The target is the Apea-like HEPN domain-containing protein.

Target sequence: MLVLEEIYRTKKNEFSTAFNLRMQRSLSWWKKAIDFHDDIDMQFMTAWVALSALYAQSQTAEHTQQQTLQQFVQRMYQKDVDQRMAKIIWEKYPQSLEVLLINPYLYQSFWDWRNQKMTEAEWRADYEVEKQQIMQALHIHDSATILACLFNRLLTLQQQLLQGGTTYNSAINRKQLSHANTLLCALMPCFIQILLENLENVEWSQPFYPVMQMS

Starting binder sequence: MSSSRAFNFLVILKYLEIYKDDDKFLKSLLKKGKSGGTLTKKEKKKAFKIVKKKYPHAQVPWFLLED

A model of the two together, with the target as the first chain:
């Protein structure tokens, strides 16, 4: 039994149809992610599906999946009056944060270079810019910037798994995936609770995949 | 009381309700909270330890241990 699901049930009449659809889908997958406590591949992937239910929109020329995710994370950070997200990255799991931020293989431009979508010079310039941005953000404890960088790393890792870029239970990514899973699973309850606390969340768009009745 | 603090209290009460089973301490703590009593950090830590011993994989939002 998931505590946040029980709370949601008591409050669901206070929320819009679109919000309820997204929250019900997210909670169902988050419950499954919890069941995968001994399987970090499945836990990370199912936790990401739960996250996607909250933020995903149709991709347009104006809204990439990366931009939509970034907007969602920044919105959650802005609404996080108890600073739970900041506590995760600075106090609870600073080592996990560090492991993910310094790994060039979690930087999307590295893979864009390897797949001939940009030059080596472009990739190295992009990497150096982000590295300097991260160093400055760490120095001044700029949580918003660090969270943005973190979720870019998590998105790249998720895409590697979803596109079949590694084997199940791969020995080569255990460290990165373990740390990514730790951070995502710590953040998911924060996102859910922030959304349930805030009645003004009625601005949520209808999911791209609404409920359809088959005739 | 802020909506966040009130919501945290609601989550803690629901947690106790779900996981108390027959445990006398968890039952008394739930009763205390339902009657308007404040749950101390020490009481919450003890409750979480009891639940984790019986349900080692139960998901507990980590921030419930904060006041």

All structures and binding outcomes described here are computed predictions, not measurements.

## Trial 1: Phe7 to Met

For the binder carrying Phe7 to Met, predicted association is favored over the starting design, and this variant becomes the incumbent. From the binder's first helix, both side chains contact target Ile7, Lys11, Gln193, Leu196 and Glu197. The unchanged partners do not explain the gain, though flexible methionine may fit among them more easily than a rigid ring.

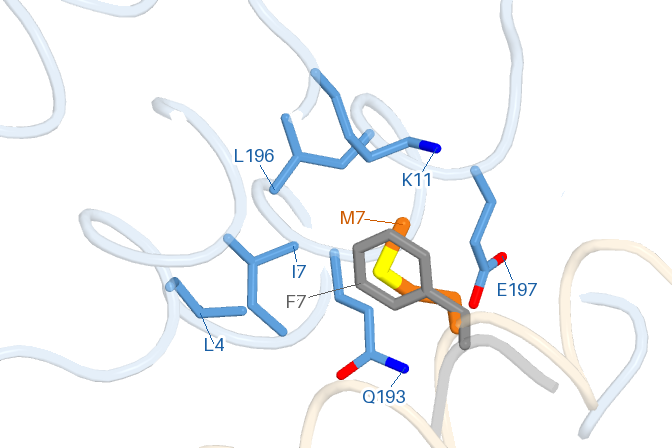
Binder Phe7 to Met, with the old side chain gray, the new one orange, and target Leu4, Ile7, Lys11, Gln193, Leu196 and Glu197 blue. Dashes in these pictures mark polar contacts in a single prediction; the text goes by what most predictions agree on, which may be fewer bonds.

## Trial 2: Lys14 to Met

With Lys14 to Met, the binder is predicted to bind far less tightly than the incumbent. Lys14, in the first helix, lies against target Val3 and Glu6, whereas the variant cannot be placed reliably. Methionine keeps a long chain but drops the positive charge, suggesting that attraction to Glu6 matters.

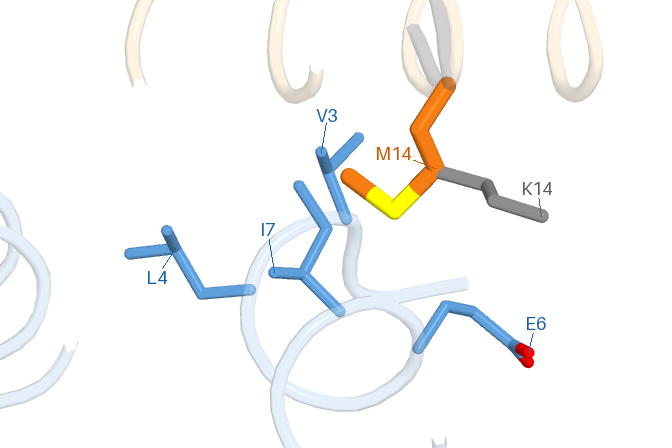
Binder Lys14 to Met, laid onto the incumbent's pose beside target Val3, Leu4, Glu6 and Ile7.

## Trial 3: Asn8 to Asp and Gln59 to Leu

The variant combining Asn8 to Asp and Gln59 to Leu performs worse than the incumbent in the prediction. Binder Asn8 hydrogen-bonds to target Asp82, Arg84 and Gln193, while binder Gln59, in a loop, contacts target Ile34. The variant's binding mode is uncertain. Both mutations remove an amide, and this trial cannot apportion the loss between them.

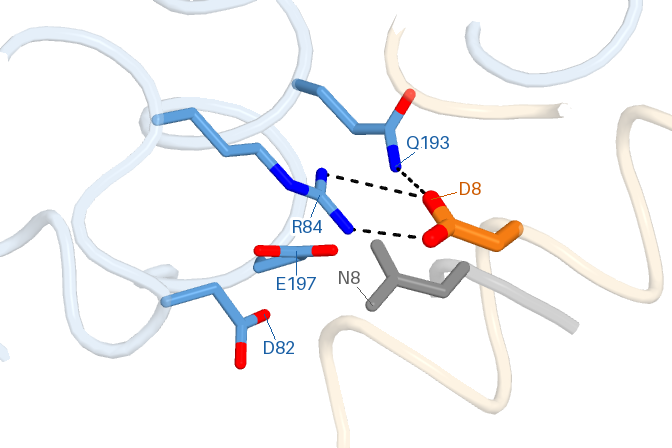
Binder Asn8 to Asp, with target Asp82, Arg84, Gln193 and Glu197.

## Trial 4: Tyr15 to Met

For the binder carrying Tyr15 to Met, computed association is on par with the incumbent, which stays. The tyrosine, in the first helix, rests against target Val3, which methionine only grazes. New contacts elsewhere may compensate: binder Pro61 meets target Leu4, and binder Trp62 contacts target Arg84 and hydrogen-bonds to the backbone of target Ala186.

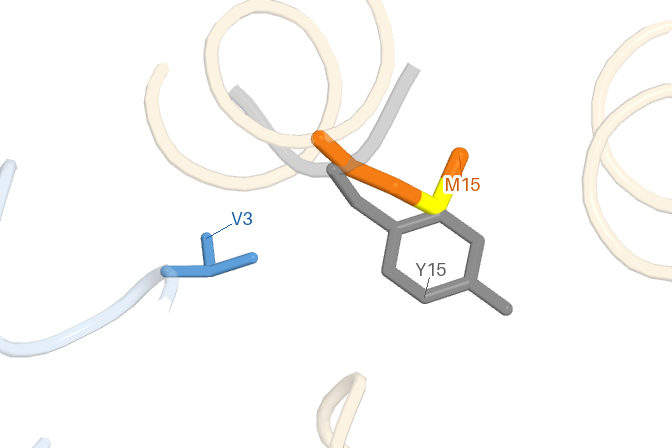
Binder Tyr15 to Met, with target Val3.

## Trial 5: Phe63 to Asp

With Phe63 to Asp, the binder is expected to bind far less tightly than the incumbent. Phe63, in the fourth helix, sits against target Arg84, Cys190 and Gln193, and no dependable complex emerges after the mutation. Although aspartate could pair with arginine, losing the ring's broad surface and stripping water from a carboxylate probably cost more.

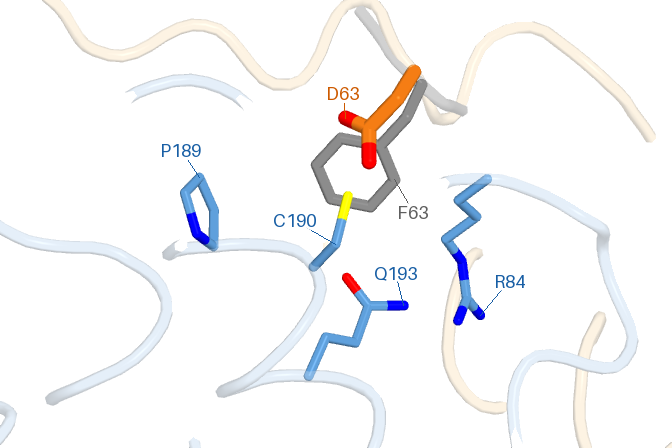
Binder Phe63 to Asp, laid onto the incumbent's pose beside target Arg84, Pro189, Cys190 and Gln193.

## Trial 6: Phe63 to Tyr

Against the target, the Phe63 to Tyr variant is predicted to perform on par with the incumbent and is not kept. Tyrosine retains contact with target Arg84 and Gln193 and adds a hydrogen bond to the latter, but loses target Cys190. The ring seems to preserve the fit, with the gain and loss roughly cancelling.

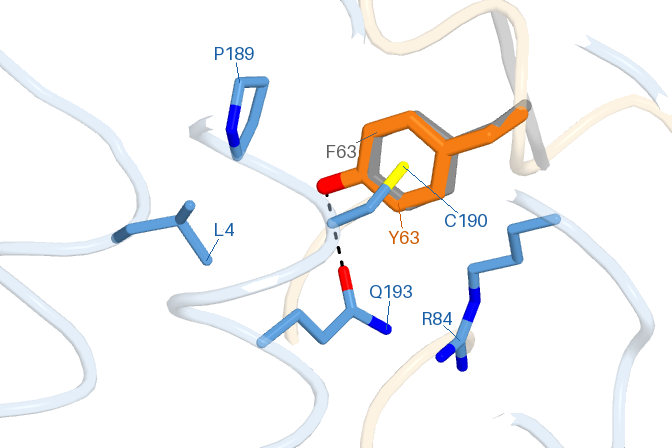
Binder Phe63 to Tyr, with target Leu4, Arg84, Pro189, Cys190 and Gln193.

## Trial 7: Gln59 to Arg

For the binder carrying Gln59 to Arg, modelled association is strongly disfavored relative to the incumbent. The loop glutamine touches target Ile34, but with arginine the binder has no well-defined position. A longer, charged side chain may be hard to accommodate beside this nonpolar residue.

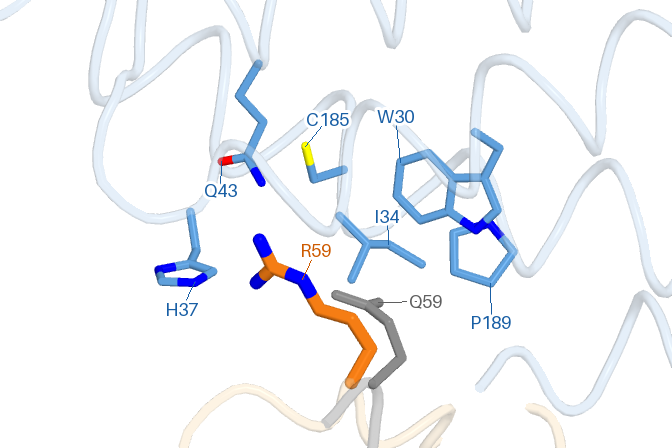
Binder Gln59 to Arg, laid onto the incumbent's pose near target Trp30, Ile34, His37 and Pro189.

## Trial 8: Ile18 to Tyr

With Ile18 to Tyr, the binder is predicted to bind less tightly than the incumbent. Ile18, in the first helix, fits against Met1 and Val3 at the target's amino terminus. Tyrosine gives up both for target Leu2, suggesting that the ring cannot settle where the compact, branched chain does.

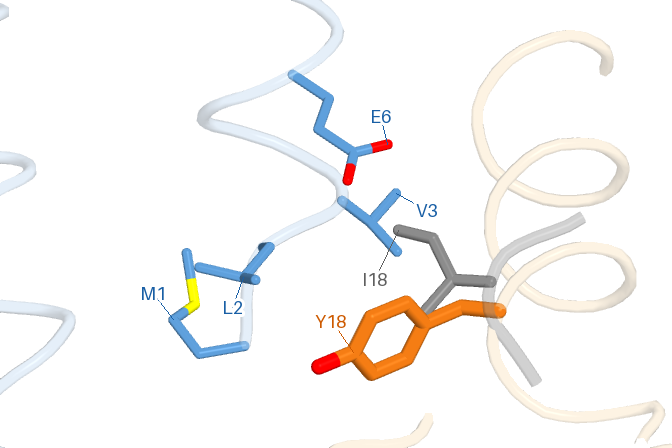
Binder Ile18 to Tyr, with target Met1, Leu2, Val3 and Glu6.

## Trial 9: Ile18 to Trp

The Ile18 to Trp variant performs far worse than the incumbent in the prediction. No reliable arrangement replaces the contacts with target Met1 and Val3. Taken with tyrosine, this points to a size limit, since the larger ring carries the larger penalty.

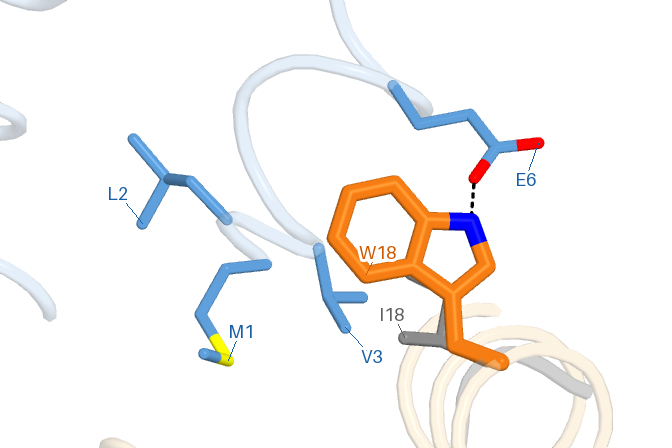
Binder Ile18 to Trp, with target Met1, Leu2, Val3 and Glu6.

## Trial 10: Glu66 to Asp

For the binder carrying Glu66 to Asp, predicted association is on par with the incumbent, so glutamate stays. Glu66, in the fourth helix, lies against target Lys87, and aspartate forms a salt bridge with the same lysine. Either acid complements the positive charge, which may explain why length matters little.

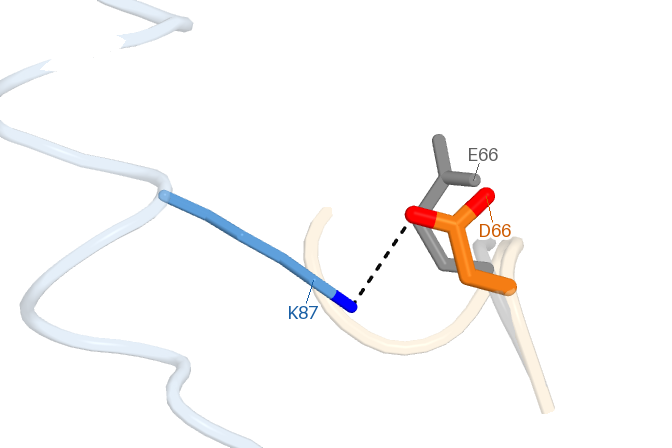
Binder Glu66 to Asp, with target Lys87.

## Trial 11: Met7 to Glu

With Met7 to Glu, the binder is expected to bind far less tightly than the incumbent. Methionine nestles among target Ile7, Lys11, Gln193, Leu196 and Glu197, whereas the variant's placement is unresolved. A carboxylate probably suits neither the nonpolar Ile7 and Leu196 nor the acidic Glu197, even with Lys11 nearby.

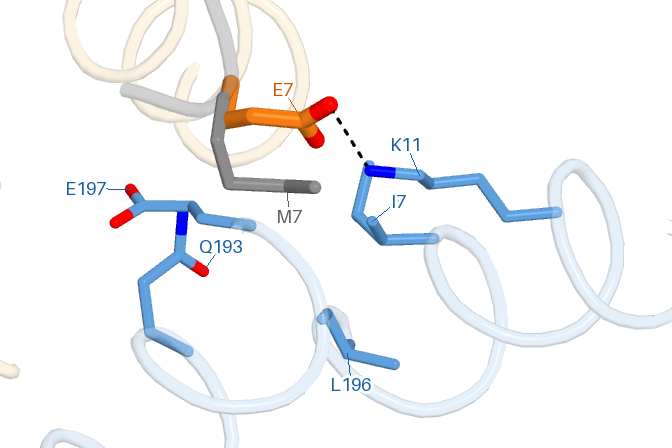
Binder Met7 to Glu, with target Ile7, Lys11, Gln193, Leu196 and Glu197.

## Trial 12: Trp62 to Tyr

Against the target, the Trp62 to Tyr variant is computed to perform on par with the incumbent and is set aside. Trp62, in the fourth helix, contacts target Ile88 and Lys92, while tyrosine keeps only Lys92. The full bulk of tryptophan therefore seems dispensable.

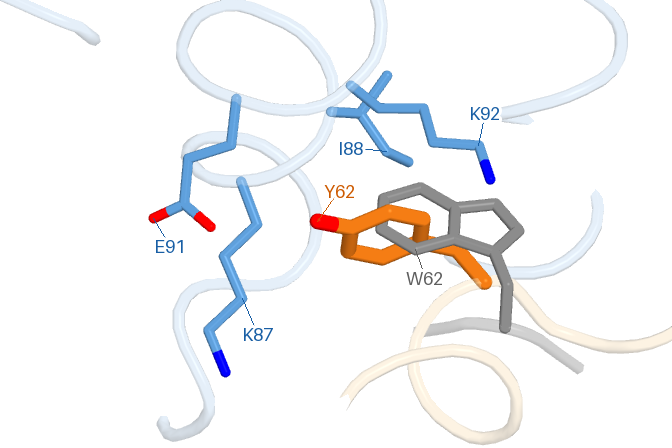
Binder Trp62 to Tyr, with target Lys87, Ile88, Glu91 and Lys92.

## Trial 13: Phe63 to Trp

For the binder carrying Phe63 to Trp, predicted association is favored over the incumbent, and the mutation is carried forward. Tryptophan keeps target Arg84, Cys190 and Gln193, reaches target Pro189 and hydrogen-bonds to Gln193. It plausibly combines broader packing with the polar contact that tyrosine offers. Elsewhere, binder Trp62 gains contact with Arg84, binder Asn8 loses its hydrogen bond to target Asp82, and binder Val11 parts from target Ile7.

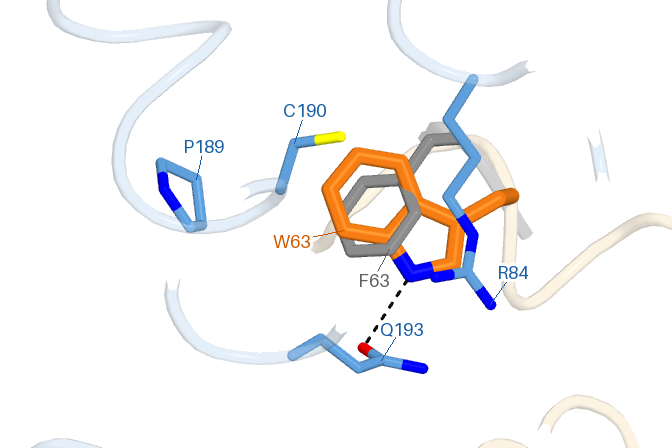
Binder Phe63 to Trp, with target Arg84, Pro189, Cys190 and Gln193.

## Trial 14: Trp62 to Phe

With Trp62 to Phe, the binder is predicted to bind more tightly and becomes the incumbent. With Trp63 next door, both rings contact target Arg84, Lys87, Ile88 and Lys92, so the contacts leave the gain unexplained. A smaller, wholly nonpolar ring may fit better, although the comparison with tyrosine is imperfect because that variant carries Phe63.

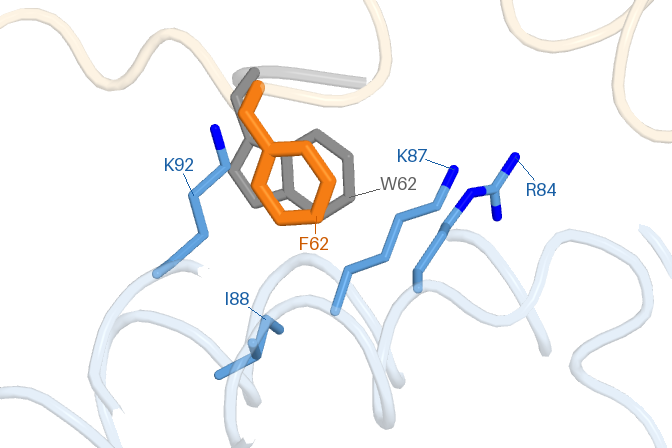
Binder Trp62 to Phe, with target Arg84, Lys87, Ile88 and Lys92.

## Trial 15: Asn8 to Asp

The Asn8 to Asp variant performs far worse than the incumbent in the prediction. Asparagine, in the first helix, hydrogen-bonds to target Arg84 and Gln193. Aspartate keeps the bond to Gln193 and forms a salt bridge with Arg84, but brings its charge close to target Asp82 and Glu197. Repulsion from these acids apparently outweighs the new ion pair.

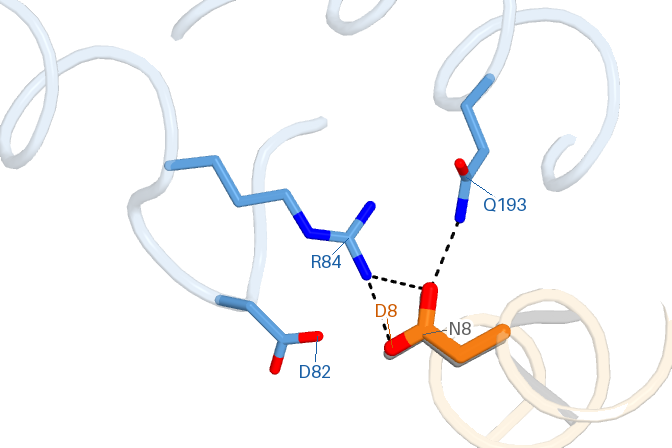
Binder Asn8 to Asp, with target Asp82, Arg84 and Gln193.

## Trial 16: Ser3 to Lys and Leu64 to Val

For the binder carrying Ser3 to Lys and Leu64 to Val, computed association is favored over the incumbent, and both are kept. Ser3, in the first helix, hydrogen-bonds to the backbone of target Glu197, a residue that lysine only brushes. In the fourth helix, leucine and valine alike make glancing contact with target Gln193. Binder Val11 gains target Val3, while binder Asn8 loses its bond to target Arg84. These contacts offer no clear explanation, and neither mutation can be credited alone.

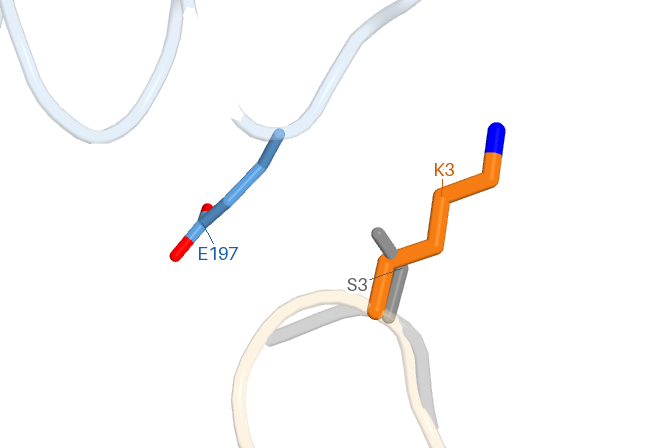
Binder Ser3 to Lys, with target Glu197.

## What the target asks of a binder

The best design in the series has this sequence: MSKSRAMNFLVILKYLEIYKDDDKFLKSLLKKGKSGGTLTKKEKKKAFKIVKKKYPHAQVPFWVLED

It differs from the start by Ser3 to Lys, Phe7 to Met, Trp62 to Phe, Phe63 to Trp and Leu64 to Val. Its predicted binding is far better, and its interface is modelled with confidence.

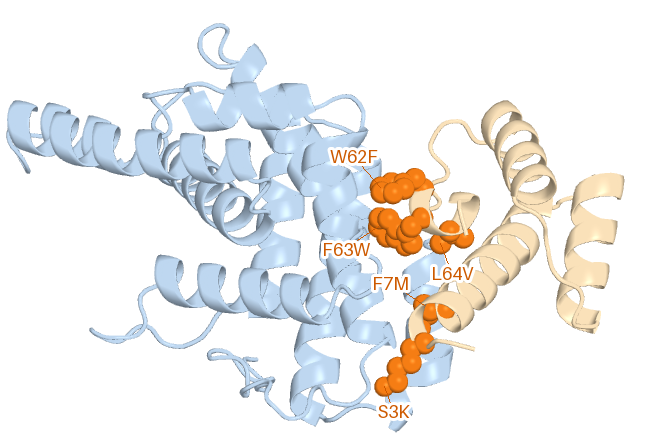
The final complex, with the target pale blue, the binder pale orange, and side chains that differ from the start as orange spheres.

On the binder's first helix, the predictions favor flexible, nonpolar Met7 against target Ile7 and Leu196, neutral Asn8 bonding to target Gln193, positive Lys14 beside target Glu6, and compact Ile18 against target Met1 and Val3. Position 15 accepts tyrosine or methionine. On the fourth helix, they favor an aromatic pair: Phe62 against target Lys87, Ile88 and Lys92, and Trp63 across target Arg84, Pro189, Cys190 and Gln193. Either acid serves at binder position 66, near target Lys87.

The predictions disfavor acids at binder positions 7, 8 and 63, even though each has a basic target residue nearby. They also argue against uncharged methionine at 14, large rings at 18 and arginine at 59.